The target, a bacterial toxin: MLFVESHHFTKTLLDHLTDEEYRGLQERLISTPTAGDVMPGCGGLRKIRHGDPRRGKGRRGGIRIIYLYLPEPHWLFLLDLYGKDEQDDLTPQEKRILARLAGQIKDEVRTRLIKRTR

The starting design, an 83-residue minibinder: MSDRDTWRLSLVEPGPPEPRLVARGRLRRLARDGSLRRYVLELRHRDDERPDRVRSIRVEATSPDGLARAAEIAAREAERFLA

Predicted starting complex, target first:
């Protein structure tokens, strides 16, 4: 599986997860890429909750990851991450930005596949 | 918070016994040359002879397809090191 991190995701990741905890998230998504709930009207974006039950203390137990999974070619785009103690949900503006990005990603992948069928 | 300039890539092979990081990369968008975007992809792989060392490959690509093309190059180069 190829994981593609946005710049924002990569920066935010350092404040919330250790490398070991991030590998655990990747392991879950490799096993079940569709584990996150589909966000309505956001271009196929999904939201997954992640945390370490053994560390259920503090903010790490309540993070949300926003991602886009493309079954063909098995790529997963990690777009945003936030703690539940920081916000309950994305703002309408944040959702619009991420949905536009998801649309751009899907269009680029679709264009690539069309070229292969000529 | 701009998504346009730099992306981090991780190619992870599923287990058993556990998932293994095969390659890690950075895709950086360069200045335009006319209507075309230029990208630099920097990949890091484990050295097969020295597993504690990392080998780096830099690939420069020009593509109107942008991120999807760069991700395809990263996946292909990572698979090449696995073979």
């Amino acid at each position: 599986m190829l994981f593609v991190e946005s710049h924002h995701f990569t920066k935010t990741l350092l404040d919330h997860l250790t490398d070991e905890e991030y590998r655990g998230l990747q392991e879950r998504l490799i096993s079940t890429p569709t584990a996150g709930d589909v966000m309505p009207g956001c271009g196929g974006l999904r939201k997954i909750r992640h945390g370490d039950p053994r560390r259920g203390k503090g903010r790490r137990g309540g993070i949300r990851i926003i991602y886009l999974y493309l079954p063909e070619p098995h790529w997963l785009f990690l777009l945003d991450l936030y703690g539940k103690d920081e916000q309950d949900d994305l703002t309408p503006q944040e959702k619009r930005i991420l949905a536009r990005l998801a649309g751009q990603i899907k269009d680029e992948v679709r264009t690539r596949l069309i070229k292969r069928t000529r | 918070m701009s998504d346009r300039d730099t992306w981090r890539l991780s190619l992870v092979e599923p287990g058993p016994p556990e998932p293994r990081l095969v390659a890690r990369g950075r895709l950086r968008r360069l200045a335009r040359d006319g209507s075309l975007r230029r990208y630099v992809l920097e990949l890091r792989h484990r050295d097969d002879e020295r597993p504690d060392r990392v080998r780096s490959i830099r690939v420069e690509a020009t593509s109107p397809d942008g991120l999807a093309r760069a991700a395809e190059i990263a996946a292909r180069e990572a698979e090449r090191f696995l073979a």

The site centers on the target's first strand, Met1 to Glu5, and the neighboring Trp75 and Phe77. Target helices flank it, contributing Gln26, Glu27 and Ile30 in one patch and Leu101, Ile105, Glu108 and Arg112 in another. The starting binder pairs its first strand with the target's and rests its helix against target Trp75 and the Glu108 region.

Nothing here is measured in a lab: structures are computed, and each outcome is a model's judgment of the interface. Every mutant is made from the running best and compared with it, and all replacements are in the binder.

## Mutant 1

Problem: How does V12N, in the first strand, compare with the starting design?

Solution: It ranks worse. Binder Val12 forms a backbone hydrogen bond with target Met1 and lies against target Phe3 and Ile30. With asparagine, the model cannot place the binder reliably. A polar amide probably suits this hydrophobic patch poorly, and valine stays.

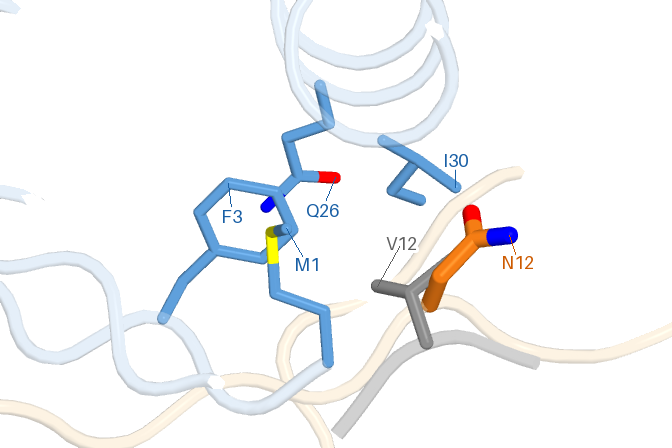
V12N beside target Met1, Phe3, Gln26 and Ile30, with the old side chain gray, the new one orange and the target's residues blue. Each close-up shows one of several predicted models, with close polar atoms joined by dashes; the description keeps to bonds found in a majority of the models.

## Mutant 2

Problem: What follows from A61V, in the fourth strand?

Solution: The modelled interface improves, and A61V is kept. Neither residue holds a lasting contact with the target, so contacts do not explain the gain. Valine's preference for strands may help steady the binder's fold.

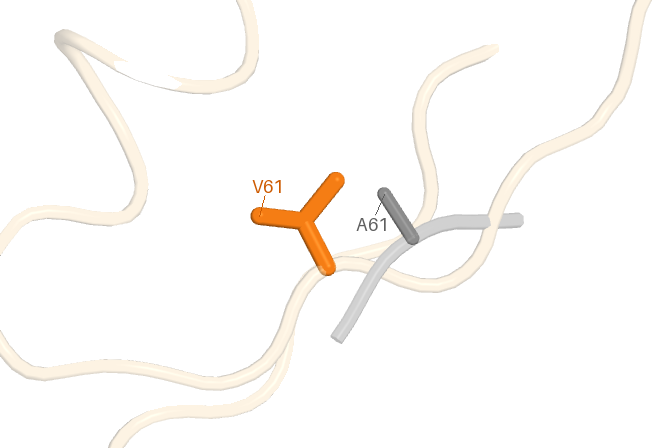
A61V, with no target residue near enough to draw.

## Mutant 3

Problem: How does G66A, in the helix, fare?

Solution: It is favored by the calculation and becomes the running best. Both residues only graze target Glu108. Elsewhere, binder Ala68 gains contact with target Arg112, and binder Pro19 takes over from Pro14 against target Ile30. Alanine favors helices more than glycine does, so the benefit may be indirect.

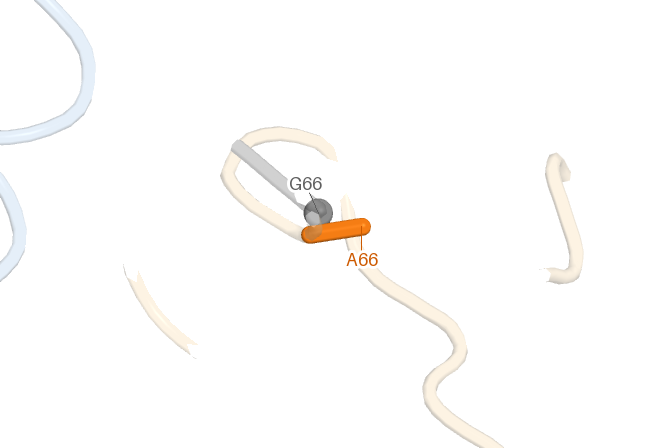
G66A, with no target residue within drawing range.

## Mutant 4

Problem: What does L9V do in the first strand?

Solution: The mutant is far less likely to bind, by the model, and is dropped. Binder Leu9 touches target Leu2, while valine touches both Leu2 and Val4. However, binder Trp7 loses target Leu79 and Leu101, and binder Asp65 loses target Glu108. These losses may outweigh the gains, which include binder Pro14 returning to target Ile30.

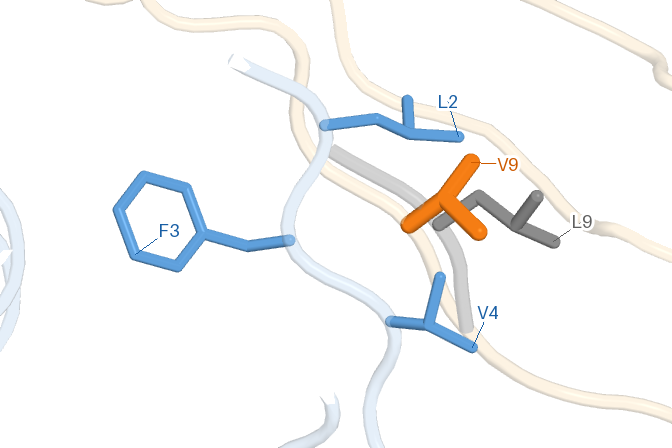
L9V beside target Leu2, Phe3 and Val4.

## Mutant 5

Problem: How does M1F+S2H+V12E+E72K rank?

Solution: Far worse, and with no dependable placement, so none of it is kept. Binder Met1 and Ser2 have no stable contacts to lose. V12E, though, brings a charge to target Phe3 and Ile30, and E72K puts a positive residue where glutamate forms salt bridges with target Arg112 and Arg116. Either could be harmful, but their effects are not separated.

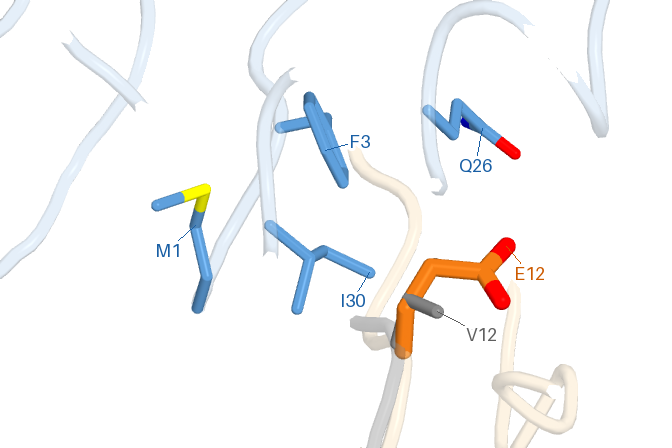
V12E beside target Met1, Phe3, Gln26 and Ile30.

## Mutant 6

Problem: T6V+V12I+A71L alters both the first strand and the helix. What is the result?

Solution: This mutant ranks better, and all three replacements carry forward. Binder Val6 keeps threonine's backbone hydrogen bond to target His7. Binder Ile12 retains valine's contacts and adds target Gln26. Where binder Ala71 reaches only target Trp75, leucine also reaches Leu2, Val4 and Phe77.

Fuller hydrophobic packing plausibly offsets two losses: binder Asp65's salt bridge to target Lys115 and binder Leu67's contact with target Phe77. No single replacement can be credited.

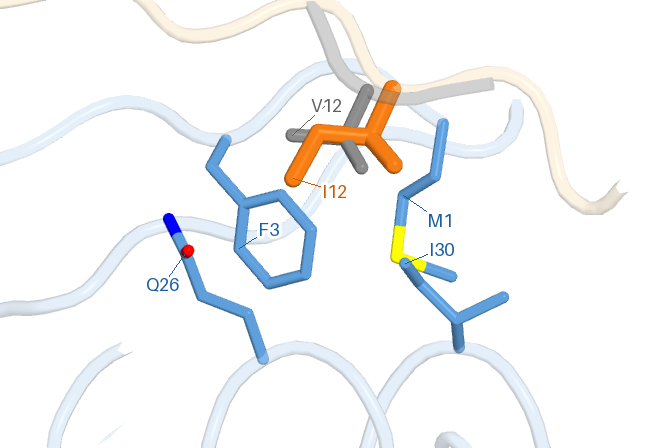
V12I with target Met1, Phe3, Gln26 and Ile30.

## Mutant 7

Problem: What is the effect of R20E, in the second strand?

Solution: It is strongly disfavored by the calculation, so Arg20 stays. That binder arginine has no persistent target contact, yet the mutant's placement becomes uncertain. The contacts offer no explanation, though reversing the charge might disturb the binder itself.

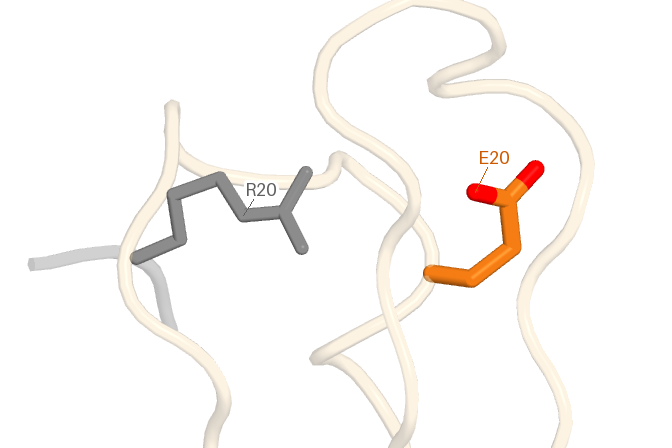
R20E laid onto the earlier design's pose, with no target residue close enough to show.

## Mutant 8

Problem: How does the model respond to L71F, in the helix?

Solution: The modelled interface deteriorates sharply, and leucine is retained. Phenylalanine meets the same target residues: Leu2, Val4, Trp75 and Phe77. Nearby contacts rearrange, with binder Asp65 moving from target Glu108 to Arg112 and binder Arg37 and Leu67 meeting target Glu108. The larger, rigid ring may fit this pocket less well, though the contacts alone do not show that.

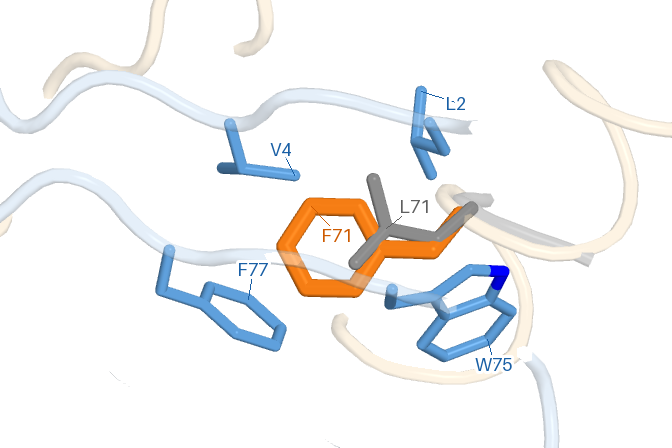
L71F among target Leu2, Val4, Trp75 and Phe77.

## Mutant 9

Problem: What comes of L9V+P19N+E72D+A75E?

Solution: The mutant is more likely to bind, by the model, and becomes the running best. Binder Ala75 only brushes target Trp75, whereas glutamate lies against it and forms a hydrogen bond. Binder Asp72 preserves Glu72's contact with target Trp75 and salt bridge to target Arg112, and also packs against that arginine. Binder Val9 keeps target Leu2 but loses Val4, while binder Asn19 keeps target Ile30 but loses Glu27.

Among other shifts, binder Trp7 trades target Leu79 for Ile105, and binder Asp3 replaces Val6 in bonding to target His7. Since L9V alone ranks far worse in mutant 4, its companions or the changed background may compensate. The bond to target Trp75 is a plausible contributor, but is not isolated.

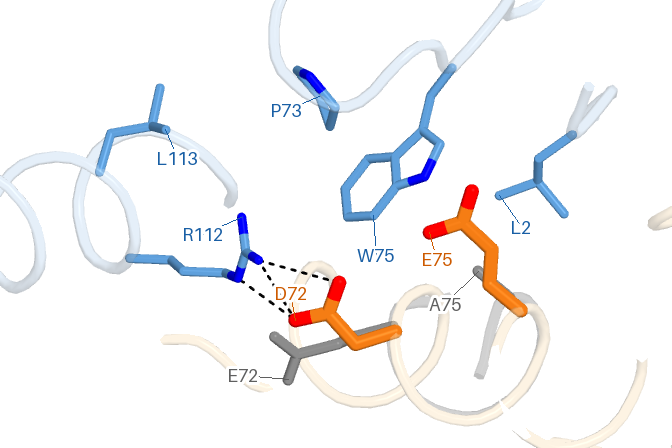
E72D+A75E near target Leu2, Pro73, Trp75, Arg112 and Leu113.

## Mutant 10

Problem: Where does R4F, in the opening loop, rank?

Solution: It ranks worse and is set aside. Binder Arg4 rests on target His7, while phenylalanine lies against target Ile97 and Leu101. Binder Asp3 loses its hydrogen bond to target His7, although binder Val6 regains one. The new hydrophobic contacts apparently do not make up for the rearranged loop.

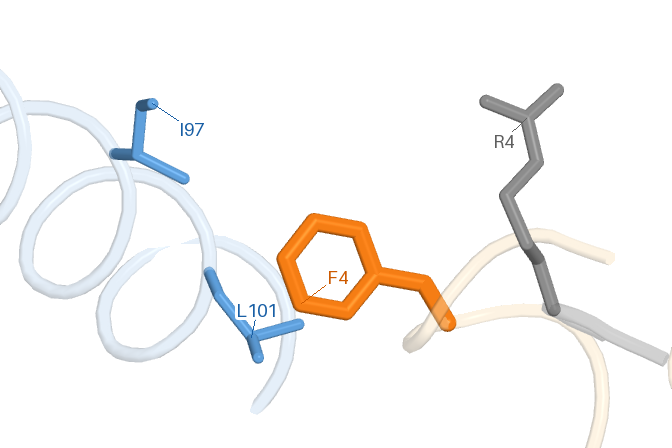
R4F near target Ile97 and Leu101, with the old binder laid onto the new pose.

## Mutant 11

Problem: What does R20E do in the present running best?

Solution: It again ranks far worse and is discarded. Binder Arg20 still lacks a regular target partner, and the mutant again has no trustworthy placement. The repeat suggests a role in the binder's fold or overall charge.

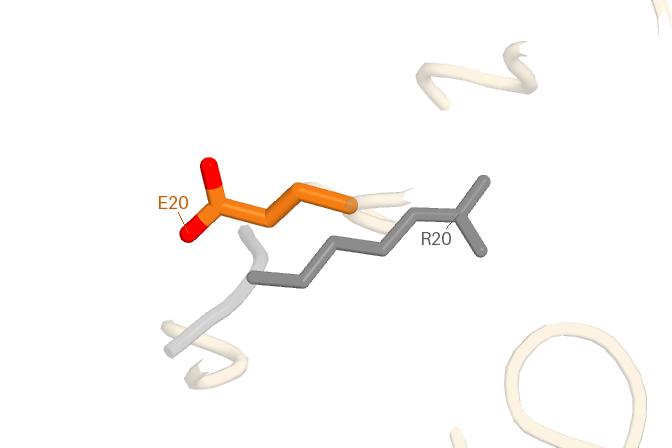
R20E superimposed on the earlier design's pose, with no target residue in drawing range.

## Mutant 12

Problem: How is R29H+P64R+A68H judged?

Solution: It is heavily disfavored by the calculation, which finds no convincing complex, and the running best stands. Binder Arg29 only skims target Gln104, and binder Pro64 has no steady partner, but binder Ala68 nestles against target Trp75, Val109 and Arg112. Histidine may crowd that space, though the other replacements could contribute.

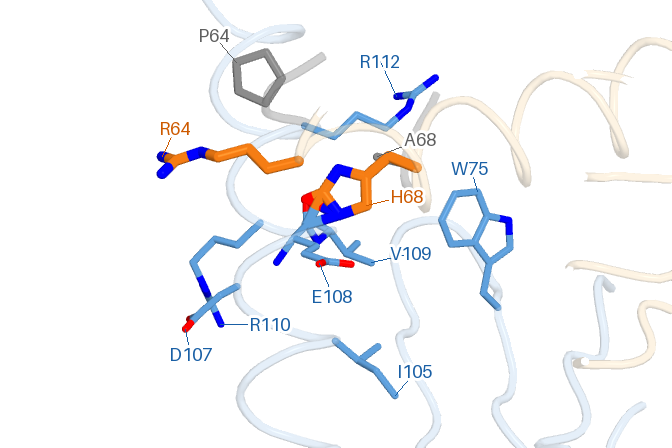
A68H+P64R near target residues including Trp75, Ile105, Glu108, Val109 and Arg112.

## Mutant 13

Problem: What happens with P64E, in the loop before the helix?

Solution: The ranking is about the same, and proline stays. Neither residue engages the target consistently, which fits a position that tolerates this change.

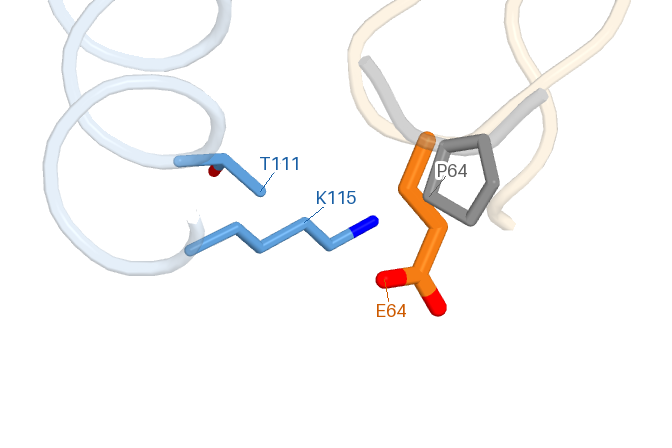
P64E near target Thr111 and Lys115.

## Mutant 14

Problem: How does R4K+V9I+A68L+L71F compare with the running best?

Solution: The modelled interface deteriorates greatly, so the set is dropped. Binder Lys4 loses arginine's contact with target His7, and binder Ile9 touches target Val4 instead of Leu2. Binder Leu68 keeps target Val109 but exchanges Trp75 and Arg112 for Glu108. Binder Phe71 keeps leucine's partners. Excess bulk on the helix is a reasonable suspicion, given mutant 8, but the blame cannot be divided.

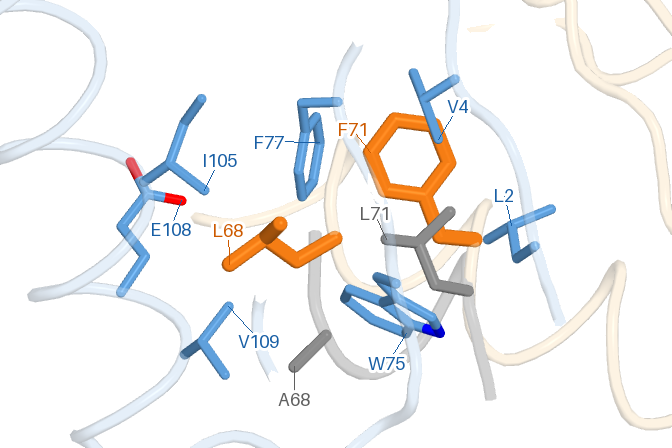
L71F+A68L among target Leu2, Val4, Trp75, Phe77, Ile105, Glu108 and Val109.

## Mutant 15

Problem: What is the outcome of P16R, in the loop after the first strand?

Solution: By the model, this mutant is much less likely to bind, and proline is retained. Neither residue has a lasting target contact. Elsewhere, binder Trp7 trades target Ile105 for Leu79, binder Arg37 loses its packing against target Glu108, and the bond to target His7 passes from binder Asp3 to Val6. Proline's rigidity may help position the strand, but the cause is uncertain.

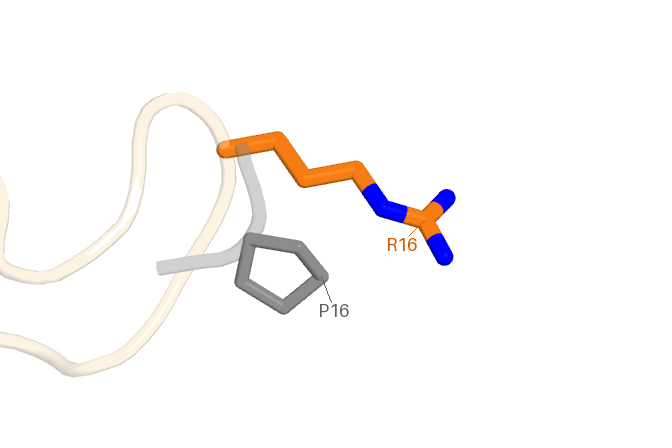
P16R with the old binder laid onto the new pose and no target residue near enough to draw.

## Mutant 16

Problem: How does R8Y+V9R+L67P+E75D fare?

Solution: It ranks far worse, cannot be placed with confidence, and is not kept. In the running best, binder Arg8 makes a backbone hydrogen bond and a salt bridge with target Glu5, and tyrosine lacks the charge for the latter. V9R brings a charge beside target Leu2. L67P puts a helix breaker where leucine meets target Ile105 and Glu108, and E75D shortens the side chain bonded to target Trp75. Any of these could contribute.

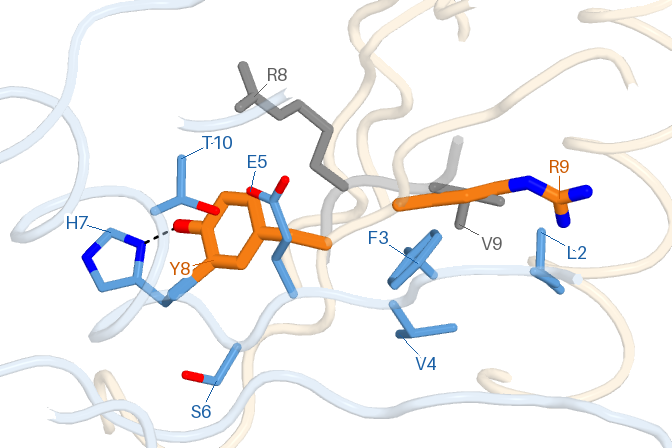
R8Y+V9R along target Leu2 to His7 and Thr10.

## Mutant 17

Problem: What does the calculation make of D3A+W7R+R8K+E75D?

Solution: The mutant is strongly disfavored and left behind, with no reliable bound arrangement. Binder Trp7 spans target Val4, Glu5, Ser6, Leu101 and Ile105, a largely hydrophobic surface that probably suits arginine poorly. The other replacements alter the binder's partners for target His7, Glu5 and Trp75, so W7R cannot be blamed alone.

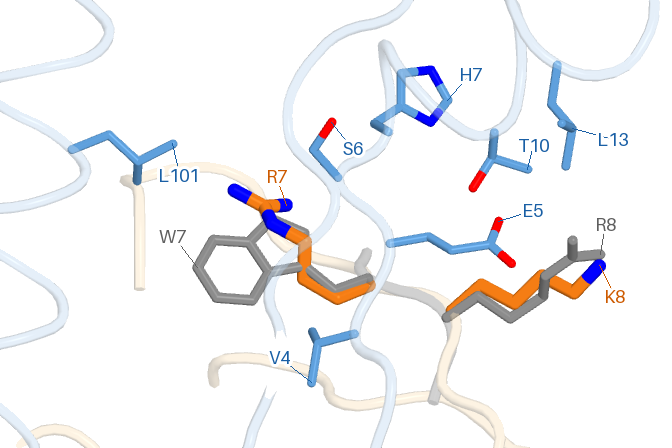
W7R+R8K near target Val4 to His7, Thr10, Leu13 and Leu101.

## Mutant 18

Problem: What results from V6R+V59I+R76D?

Solution: The modelled interface deteriorates severely, and the running best is unchanged. Binder position 6 only grazes target His7 before and after, while positions 59 and 76 hold no steady contact. Yet the binder shifts: its Asp3 loses the bond to target His7, and its Arg37 and Leu71 stop packing against target Glu108 and Val4, respectively, although its Val9 gains target Val4. The effect seems indirect and cannot be traced to one replacement.

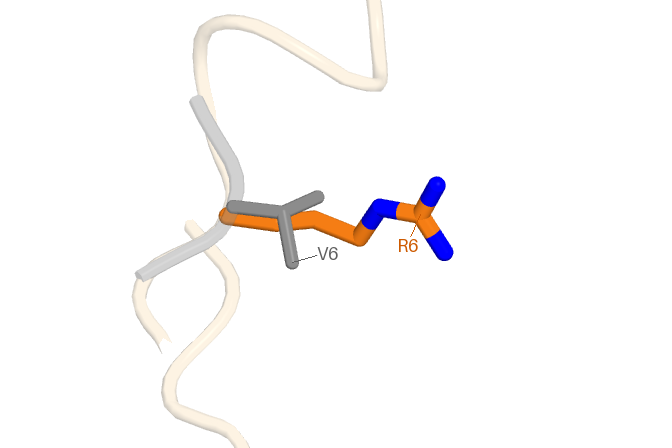
V6R, with no target residue close enough to appear.

## The overall best

Mutant 9 is the overall best and ranks far better than the start, with a confidently predicted interface. It carries T6V+L9V+V12I+P19N+A61V+G66A+A71L+E72D+A75E.

Its sequence: MSDRDVWRVSLIEPGPPENRLVARGRLRRLARDGSLRRYVLELRHRDDERPDRVRSIRVEVTSPDALARALDIAEREAERFLA

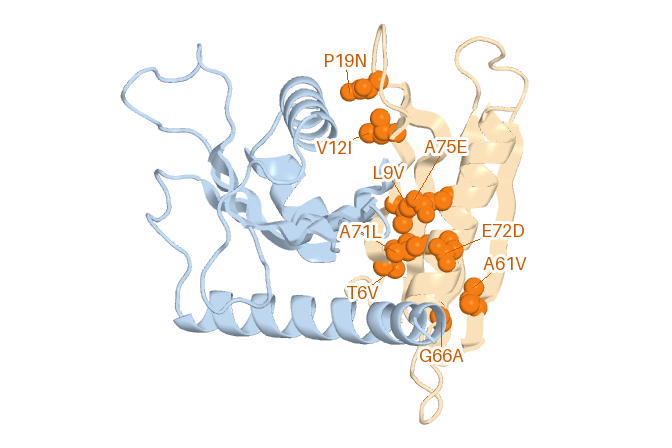
The whole final complex, with the target pale blue, the binder pale orange and the side chains that differ from the start as orange spheres.

The predictions favor a binder strand that pairs with the target's, through backbone bonds from binder positions 8, 10 and 12 to target Glu5, Phe3 and Met1. In the best design, this strand offers a large aromatic at 7, a positive charge at 8 for target Glu5, and aliphatic residues at 9 and 11 for target Leu2. Position 12 does best with a branched hydrophobic side chain facing target Phe3 and Ile30.

On the binder helix, the favored combination is leucine at 67, small alanines at 66 and 68, and leucine at 71 in the pocket of target Leu2, Val4, Trp75 and Phe77. Acidic residues at 72 and 75 meet target Arg112 and Trp75, while binder Arg37 and Tyr39, on the third strand, engage target Glu108. Several of these preferences rest on grouped replacements or on modelled contacts alone.

The predictions argue against a polar residue at 12 and phenylalanine at 4 or 71. Less certainly, they disfavor bulk at 68, proline at 67 and positive charge at 7, 9 or 72. They also favor keeping binder Pro16, Arg20 and Val61, even though none steadily touches the target.